# Substitutions in a minibinder against a GP-PDE domain-containing protein

Our target was a GP-PDE domain-containing protein from Gammaproteobacteria.

Target sequence: MDDKAGQSNNYRSRLVAHRGYQKLYPENTLLAYQKAIEAGALSIETDVLLSADKKPLLYHDPTLKRVSGCKGRIKDQTLAELIRTPAFEPRRLGQEFRNQCITPLSDLVALLKTHPQVTAYIEVKKGAITFAGASETYASISDCLAPIASQCIIISFDHDFMVFVRSQGWVRCGIAIKRWRNLQSAKIQAIKPDTVFINYRKIPAKAKLDSLDFELVIYEIDEPALARKWLARGVSKVESFDIGGLIASEPE

Starting binder sequence: KKRKFYIFLTKKKTIEIEGTEFWEEYDKGNGKEALKILAKLLREEEKKLPEKQKKMFIINALVFLLAIAKLQNVDVKKAEKLFKKVMGLQ

In silico complex, binder last:
């Protein structure tokens, strides 16, 4: 029991549930995060945008079409309106989850309070930053995250925003990068990220991964053999849409 | 109300800088004025530092100032020139 649990924690601790258990449930919903945690996930990732009244919610796209099946933009609707809007991914999942609604960030915070073992990567989308500006975006998100700050890593593709976030004294910061060479930039020195996210296809074959000054998280890998290959090569974690499948495939 | 920001001096150490006037202009959307105030603050802090910490501070301070310029939609080249002038750099 203890040895198997310890080995399961080591493997599971290196997996990140991308938008929750997205393979089986609608992305960025409270349900998807609950199901990822039930499957044994120790790390989750979410996308954050701001409503018209500048309140944070979990959503990837600036528009409502793909996930909610209707017209409109996130930034044009109040949080009160958005939490009554379905989030069910009709093209991918049909109508099964029609009763799932857009999740406010506060509901994810409430969930994470009851699961202190879970780390959350909070990806702030450029659309929120462009819409509300860095100061208001940070204030809204950080105020919401404050009760669970020790469980959270704020990340973004917007590196100027992450310079801002670090300058505010937020403790756990990360970045997402599109190219390996971005790691050489002066911005990285100013951010000193705790975590870096990159697509695995962008990592040079000769890159040395097991001695980096930061946690390296790679995306998007759903295939167990590919995930194990990259973990063996020394990445810190693998981000997957199929967290349950990866956990179920743990080597004995 | 006092408002602050942090700049790395080493891999693990930051300096806390009081920036109330800077943040007030930033929040008003007065990016050019905010940058002028910021550059002066950064120069004042740089003068207080031990020589061995000045190089890292200048690099990180420039990156911070340029990030502020981008976030405020101010010309990055003009912001860099301002920083270099105030810091006595070429």
């Amino acid at each position: 029991m203890d040895d198997k649990a310890g080995q399961s924690n080591n493997y599971r601790s290196r997996l990140v549930a991308h938008r929750g258990y997205q393979k089986l449930y609608p992305e960025n919903t409270l349900l998807a995060y609950q199901k990822a945690i039930e499957a044994g996930a120790l790390s989750i990732e979410t996308d954050v945008l701001l409503s018209a009244d500048k309140k944070p919610l979990l959503y990837h796209d600036p528009t409502l079409k793909r996930v909610s099946g209707c017209k409109g933009r996130i930034k044009d609707q109040t949080l009160a309106e958005l939490i009554r809007t379905p989030a069910f991914e009709p093209r991918r999942l049909g109508q099964e989850f029609r009763n799932q609604c857009i999740t406010p960030l506060s509901d994810l915070v409430a969930l994470l309070k009851t699961h202190p073992q879970v780390t959350a990567y909070i990806e702030v989308k450029k659309g929120a930053i462009t819409f509300a500006g860095a100061s208001e975006t940070y204030a809204s998100i950080s105020d919401c995250l404050a009760p669970i700050a020790s469980q959270c890593i704020i990340i973004s593709f917007d590196h100027d925003f992450m310079v801002f976030v670090r300058s505010q004294g937020w403790v756990r910061c990360g970045i997402a990068i599109k190219r390996w060479r971005n790691l050489q930039s002066a911005k990285i020195q100013a951010i000193k990220p705790d975590t870096v996210f990159i697509n695995y296809r962008k990592i040079p074959a000769k890159a040395k991964l097991d001695s980096l000054d930061f946690e390296l998280v790679i995306y998007e890998i759903d295939e167990p053999a590919l995930a194990r290959k990259w973990l063996a090569r020394g990445v810190s974690k693998v981000e997957s849409f199929d967290i349950g499948g990866l956990i179920a495939s743990e080597p004995e | 109300k006092k408002r602050k920001f942090y700049i790395f001096l080493t891999k693990k150490k930051t300096i806390e800088i009081e920036g109330t006037e800077f943040w007030e202009e930033y929040d008003k959307g007065n990016g050019k004025e905010a940058l002028k105030i910021l550059a002066k603050l950064l120069r004042e802090e740089e003068k207080k530092l031990p020589e061995k910490q000045k190089k890292m501070f200048i690099i990180n301070a420039l990156v911070f100032l340029l990030a502020i310029a981008k976030l405020q939609n101010v010309d990055v080249k003009k912001a860099e020139k301002l920083f270099k002038k105030v810091m006595g750099l070429q």

Every structure and binding change here came from a computational prediction, and none was measured.

## 1. D27→L + A67→E

For this binder, D27→L + A67→E was predicted to hinder binding severely, so the starting design remained our baseline. Binder D27 had only grazed target S135, while A67, on the third helix, had nestled against target D160 and V163. The variant could not be placed reliably on the target. A glutamate beside an aspartate suggests crowding and charge repulsion, but we cannot separate the two substitutions.

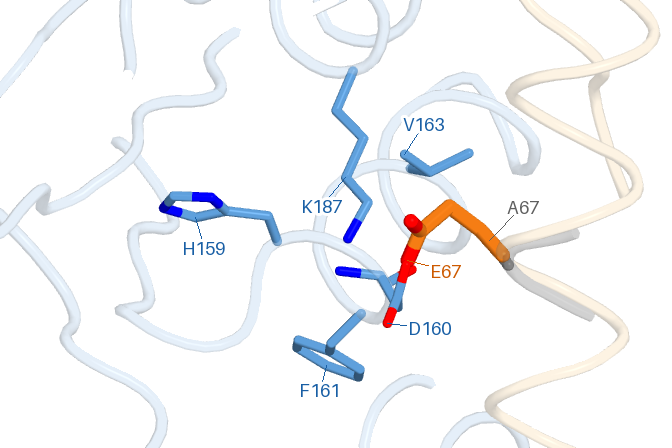
A67→E is shown with the variant laid onto the earlier pose, the old side chain gray, the new one orange, and target residues including D160 and V163 blue. Here and below, any dashes link polar atoms that lie close in one sampled model; only those that persist from model to model count as bonds in the text.

## 2. K11→Y

With K11→Y, binding was likely to be far poorer, and the baseline stood. This loop lysine had just brushed target K192 and D213. Tyrosine pressed against both and formed a hydrogen bond to the backbone of target P193. Notice that the contacts grew, so they do not explain the loss.

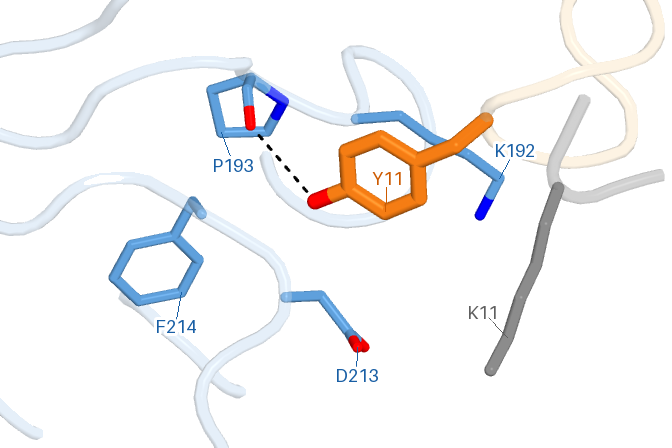
K11→Y is shown with target K192, P193, D213 and F214.

## 3. Y26→F

Predicted binding strength for Y26→F was far higher than for the baseline, and this variant took its place. On the binder's first helix, tyrosine had rested against target S135 and F164. Phenylalanine kept F164 and met A134 instead of S135. All we removed was a hydroxyl, which suggests that this patch preferred a nonpolar partner. The gain came even though binder K70 lost its salt bridge to target D160.

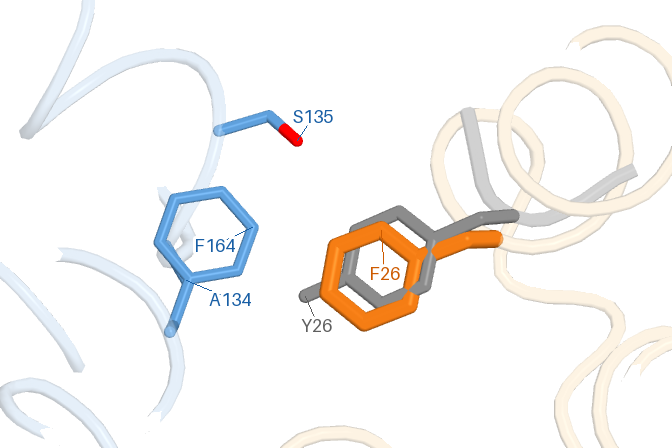
Y26→F is shown with target A134, S135 and F164.

## 4. K4→R + F64→W

K4→R + F64→W greatly hindered modelled binding and was dropped. Binder position 4 stayed at the fringe of the interface. F64 had lain against target V163 and S167, and tryptophan kept both while reaching R166. The binder's first helix gained contacts too. Perhaps the larger ring fitted the target's helix less comfortably, though the contacts offer no clear cause and neither substitution was tried alone.

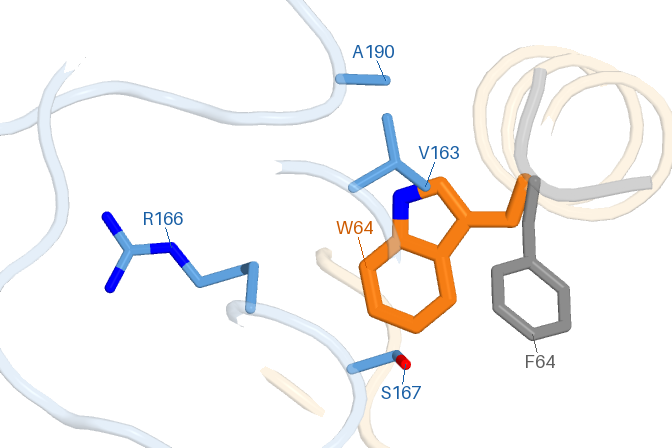
F64→W is shown with target V163, R166, S167 and A190.

## 5. E33→K + V63→A

Once E33→K + V63→A was made, binding was expected to be poorer, so we kept the baseline. Binder position 33 had no lasting contact with the target in either form. V63 had spanned target A186, K187 and A190, whereas alanine reached only A186. Lost packing is the natural reading, although the charge reversal at 33 may have contributed.

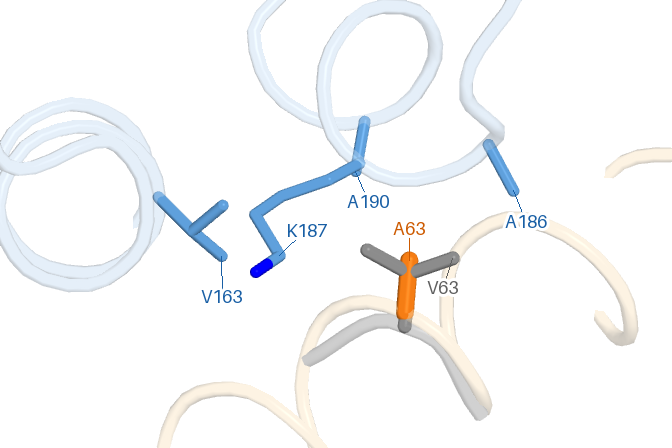
V63→A is shown with target V163, A186, K187 and A190.

## 6. Y6→L + A67→T

The Y6→L + A67→T variant was predicted to bind more weakly than the baseline and was set aside. On the binder's first strand, leucine preserved the backbone hydrogen bond to target S167 but gave up Q168. Threonine at 67 still met target D160 and V163, yet binder F64 lost V163 and binder L71 lost D160. A branched side chain may have held those neighbours away, but that is an inference from a paired change.

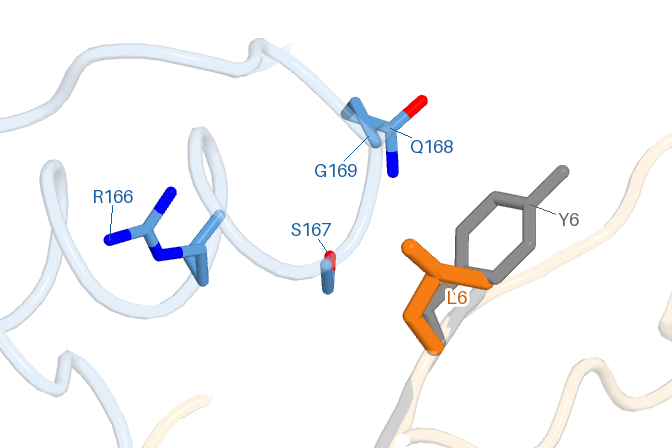
Y6→L is shown with target S167, Q168 and G169.

## 7. F5→E + Y6→N

In the prediction, F5→E + Y6→N hurt binding badly, and neither substitution was kept. Both aromatic residues had leaned on target S167, with Y6 also bonded to it backbone to backbone. Now the binder adopted a different pose, with E5 skimming target S185 and A186 and the backbone of N6 bonding to target K187. Replacing both rings with polar groups plausibly unseated the strand.

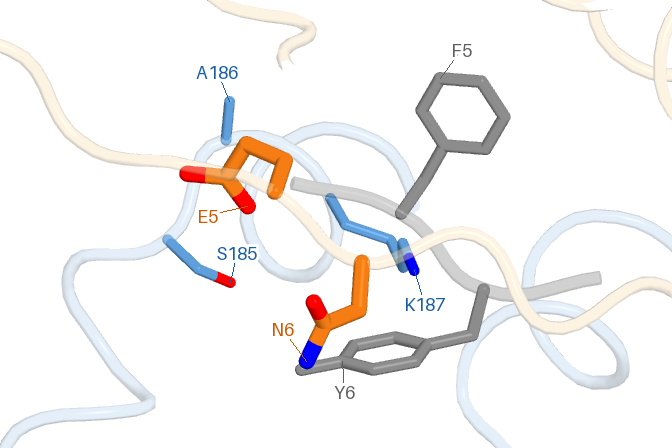
F5→E + Y6→N is shown with target S185, A186 and K187, the old binder laid onto the new pose.

## 8. T10→Y

With T10→Y, binding was likely to be much poorer, leaving the baseline in place. Threonine, on the binder's first strand, had lightly touched target K192, and tyrosine found no steady partner. So faint a contact hardly explains so large a loss. The bulky ring may have disturbed the binder's own strand or the adjoining loop.

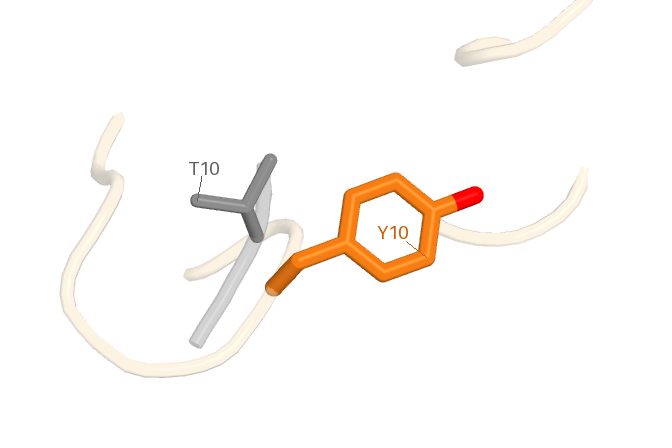
T10→Y is shown with no target residue close enough to be drawn.

## 9. Y6→Q + K11→S

Computed binding strength for Y6→Q + K11→S was about level with the baseline, which we retained. Glutamine let go of target Q168 and G169 but held the backbone hydrogen bond to S167. Serine at 11 merely brushed target K192, and binder F8 picked up target A190. This suggests that position 6 could do without its ring while the backbone pairing held.

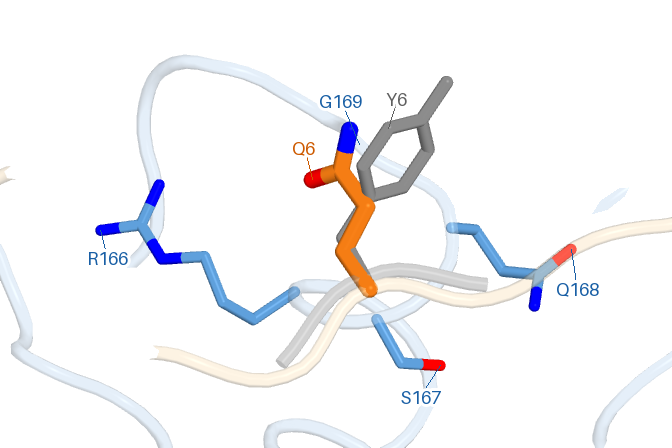
Y6→Q is shown with target S167, Q168 and G169.

## 10. W23→L + E45→K

For this binder, W23→L + E45→K was predicted to help binding, and both entered the baseline. Tryptophan on the first helix had sat against target F164, whereas leucine only skimmed F164 and Q168. Position 45, on the second helix, made no steady contact before or after.

Now look elsewhere. Binder N60 and the backbone of F8 gained hydrogen bonds to target K192, and binder F26 added target S135, although binder L71 lost target F164. A smaller residue at 23 may have let the binder settle differently, but the credit belongs to the pair.

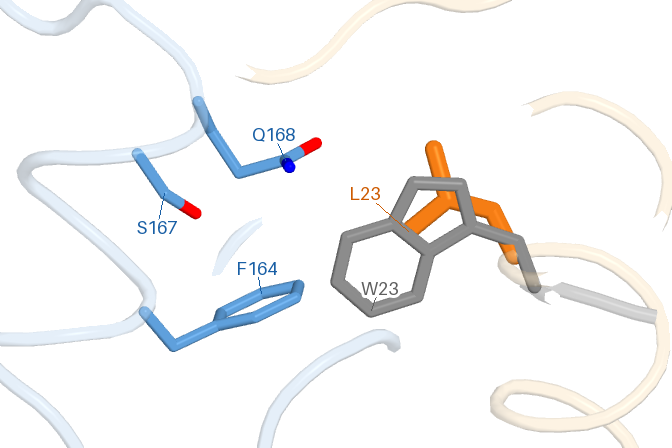
W23→L is shown with target F164, S167 and Q168.

## 11. F8→Y + T14→R

After F8→Y + T14→R, binding was expected to be better, and we carried both forward. Like phenylalanine, tyrosine lay against target R166 and K192 and bonded to K192 through its backbone. On the binder's second strand, T14 had lacked a steady partner, and arginine just reached target G169. A ring with a polar tip may suit those long, basic target side chains, but such small contact changes do not tell us which substitution mattered.

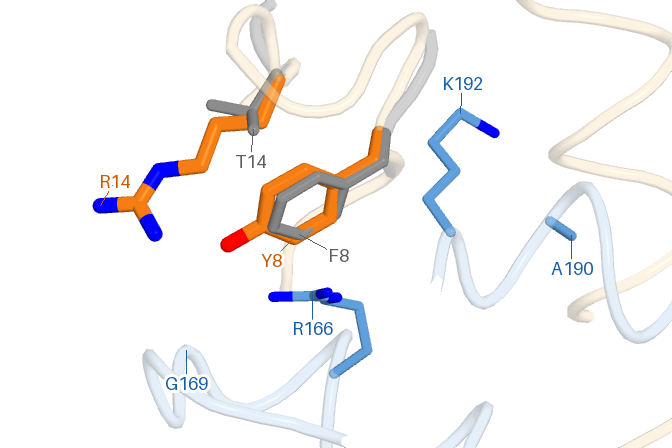
F8→Y + T14→R is shown with target R166, G169, A190 and K192.

## 12. Y8→E

Predicted binding strength for Y8→E was lower than for the baseline, so tyrosine stayed. You might have expected an acid to suit target R166 and K192. Glutamate touched both, but no salt bridge appeared, and the hydrogen bonds to K192 from its backbone and from binder N60 were lost. The ring may have helped hold that lysine in position.

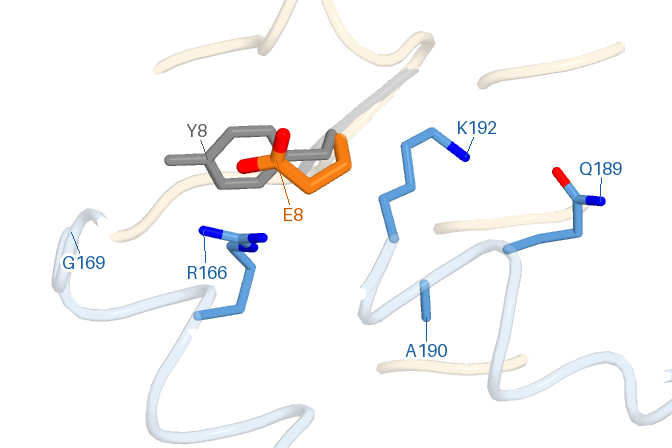
Y8→E is shown with target residues including R166, A190 and K192.

## 13. Y8→R + V63→W

Y8→R + V63→W sharply hindered computed binding and was discarded. Arginine brought a positive charge close to target R166, and binder positions 8 and 60 again lost their hydrogen bonds to target K192. Tryptophan at 63 kept target A186 and K187 but, despite its size, lost A190. Repulsion and excess bulk could each have played a part.

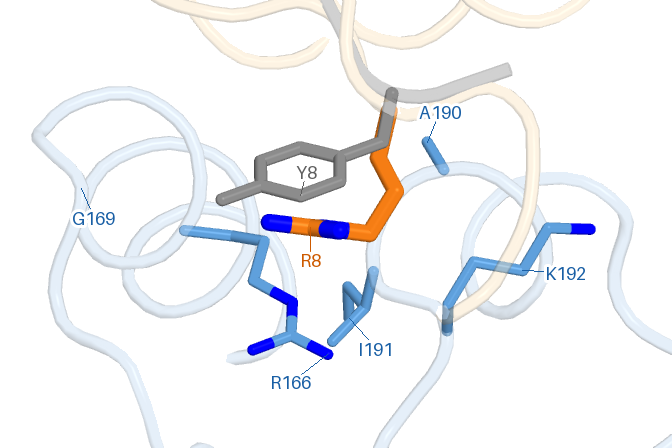
Y8→R is shown with target residues including R166, A190 and K192.

## 14. Y6→H + R14→I

With Y6→H + R14→I, binding was likely to be comparable, and the baseline did not change. Histidine lost target Q168 and G169, but kept the backbone pairing with S167 and added a hydrogen bond to that residue's backbone. Isoleucine gave up the light touch on target G169, and binder F5 came away from S167. Again, position 6 seemed tolerant, unless gains and losses simply cancelled.

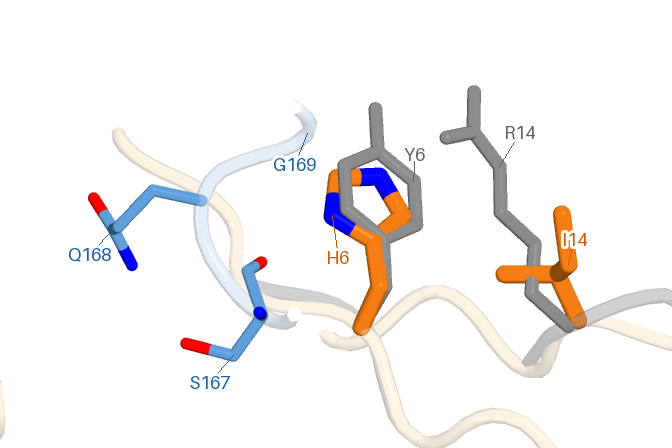
Y6→H + R14→I is shown with target S167, Q168 and G169.

## 15. F26→L

Modelled binding strength for F26→L was roughly level with the baseline, and phenylalanine was retained. The ring had touched target A134, S135 and F164, while leucine met only F164. Taken with Y26→F, this suggests that a wholly nonpolar side chain against F164 mattered more than aromaticity.

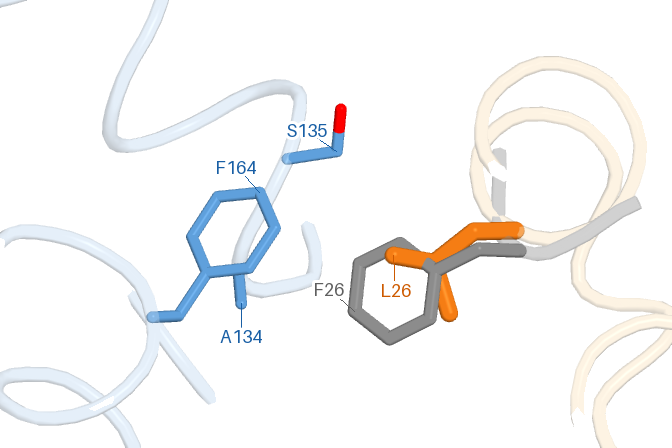
F26→L is shown with target A134, S135 and F164.

## The resulting design and what the target favored

The best design was variant 11, carrying F8→Y + T14→R + W23→L + Y26→F + E45→K. It was predicted to bind far better than the start, with a confidently modelled interface.

Final binder sequence: KKRKFYIYLTKKKRIEIEGTEFLEEFDKGNGKEALKILAKLLREKEKKLPEKQKKMFIINALVFLLAIAKLQNVDVKKAEKLFKKVMGLQ

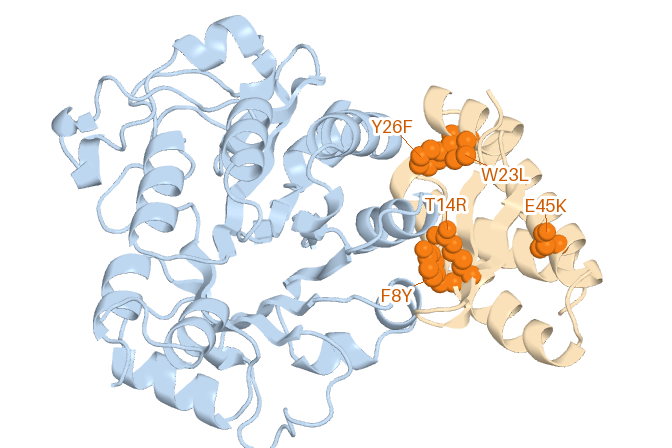
The whole final complex is shown with the target pale blue, the binder pale orange, and side chains that differ from the start as orange spheres.

So what did this target want from a binder? On the first helix, the predictions favored phenylalanine or leucine at 26, facing target F164. On the first strand, they favored backbone pairing between position 6 and target S167, with some freedom of side chain, and an aromatic residue at 8 against target R166 and K192. Hydrogen bonds to that lysine from binder N60 and the backbone at 8 accompanied the better designs.

Along the third helix, the predictions favored keeping the existing nonpolar shapes: valine at 63 against target A186, K187 and A190, phenylalanine at 64 against target V163 and S167, and a small alanine at 67 beside target D160. Remember that this evidence came from paired substitutions.

As for what to avoid, the predictions argued directly against tyrosine at binder positions 10, 11 and 26, and glutamate at 8. Less directly, they argued against arginine at 8, alanine at 63, tryptophan at 63 or 64, larger residues at 67, and polar replacements at 5 and 6 together. Extra contacts alone were no guarantee of better predicted binding.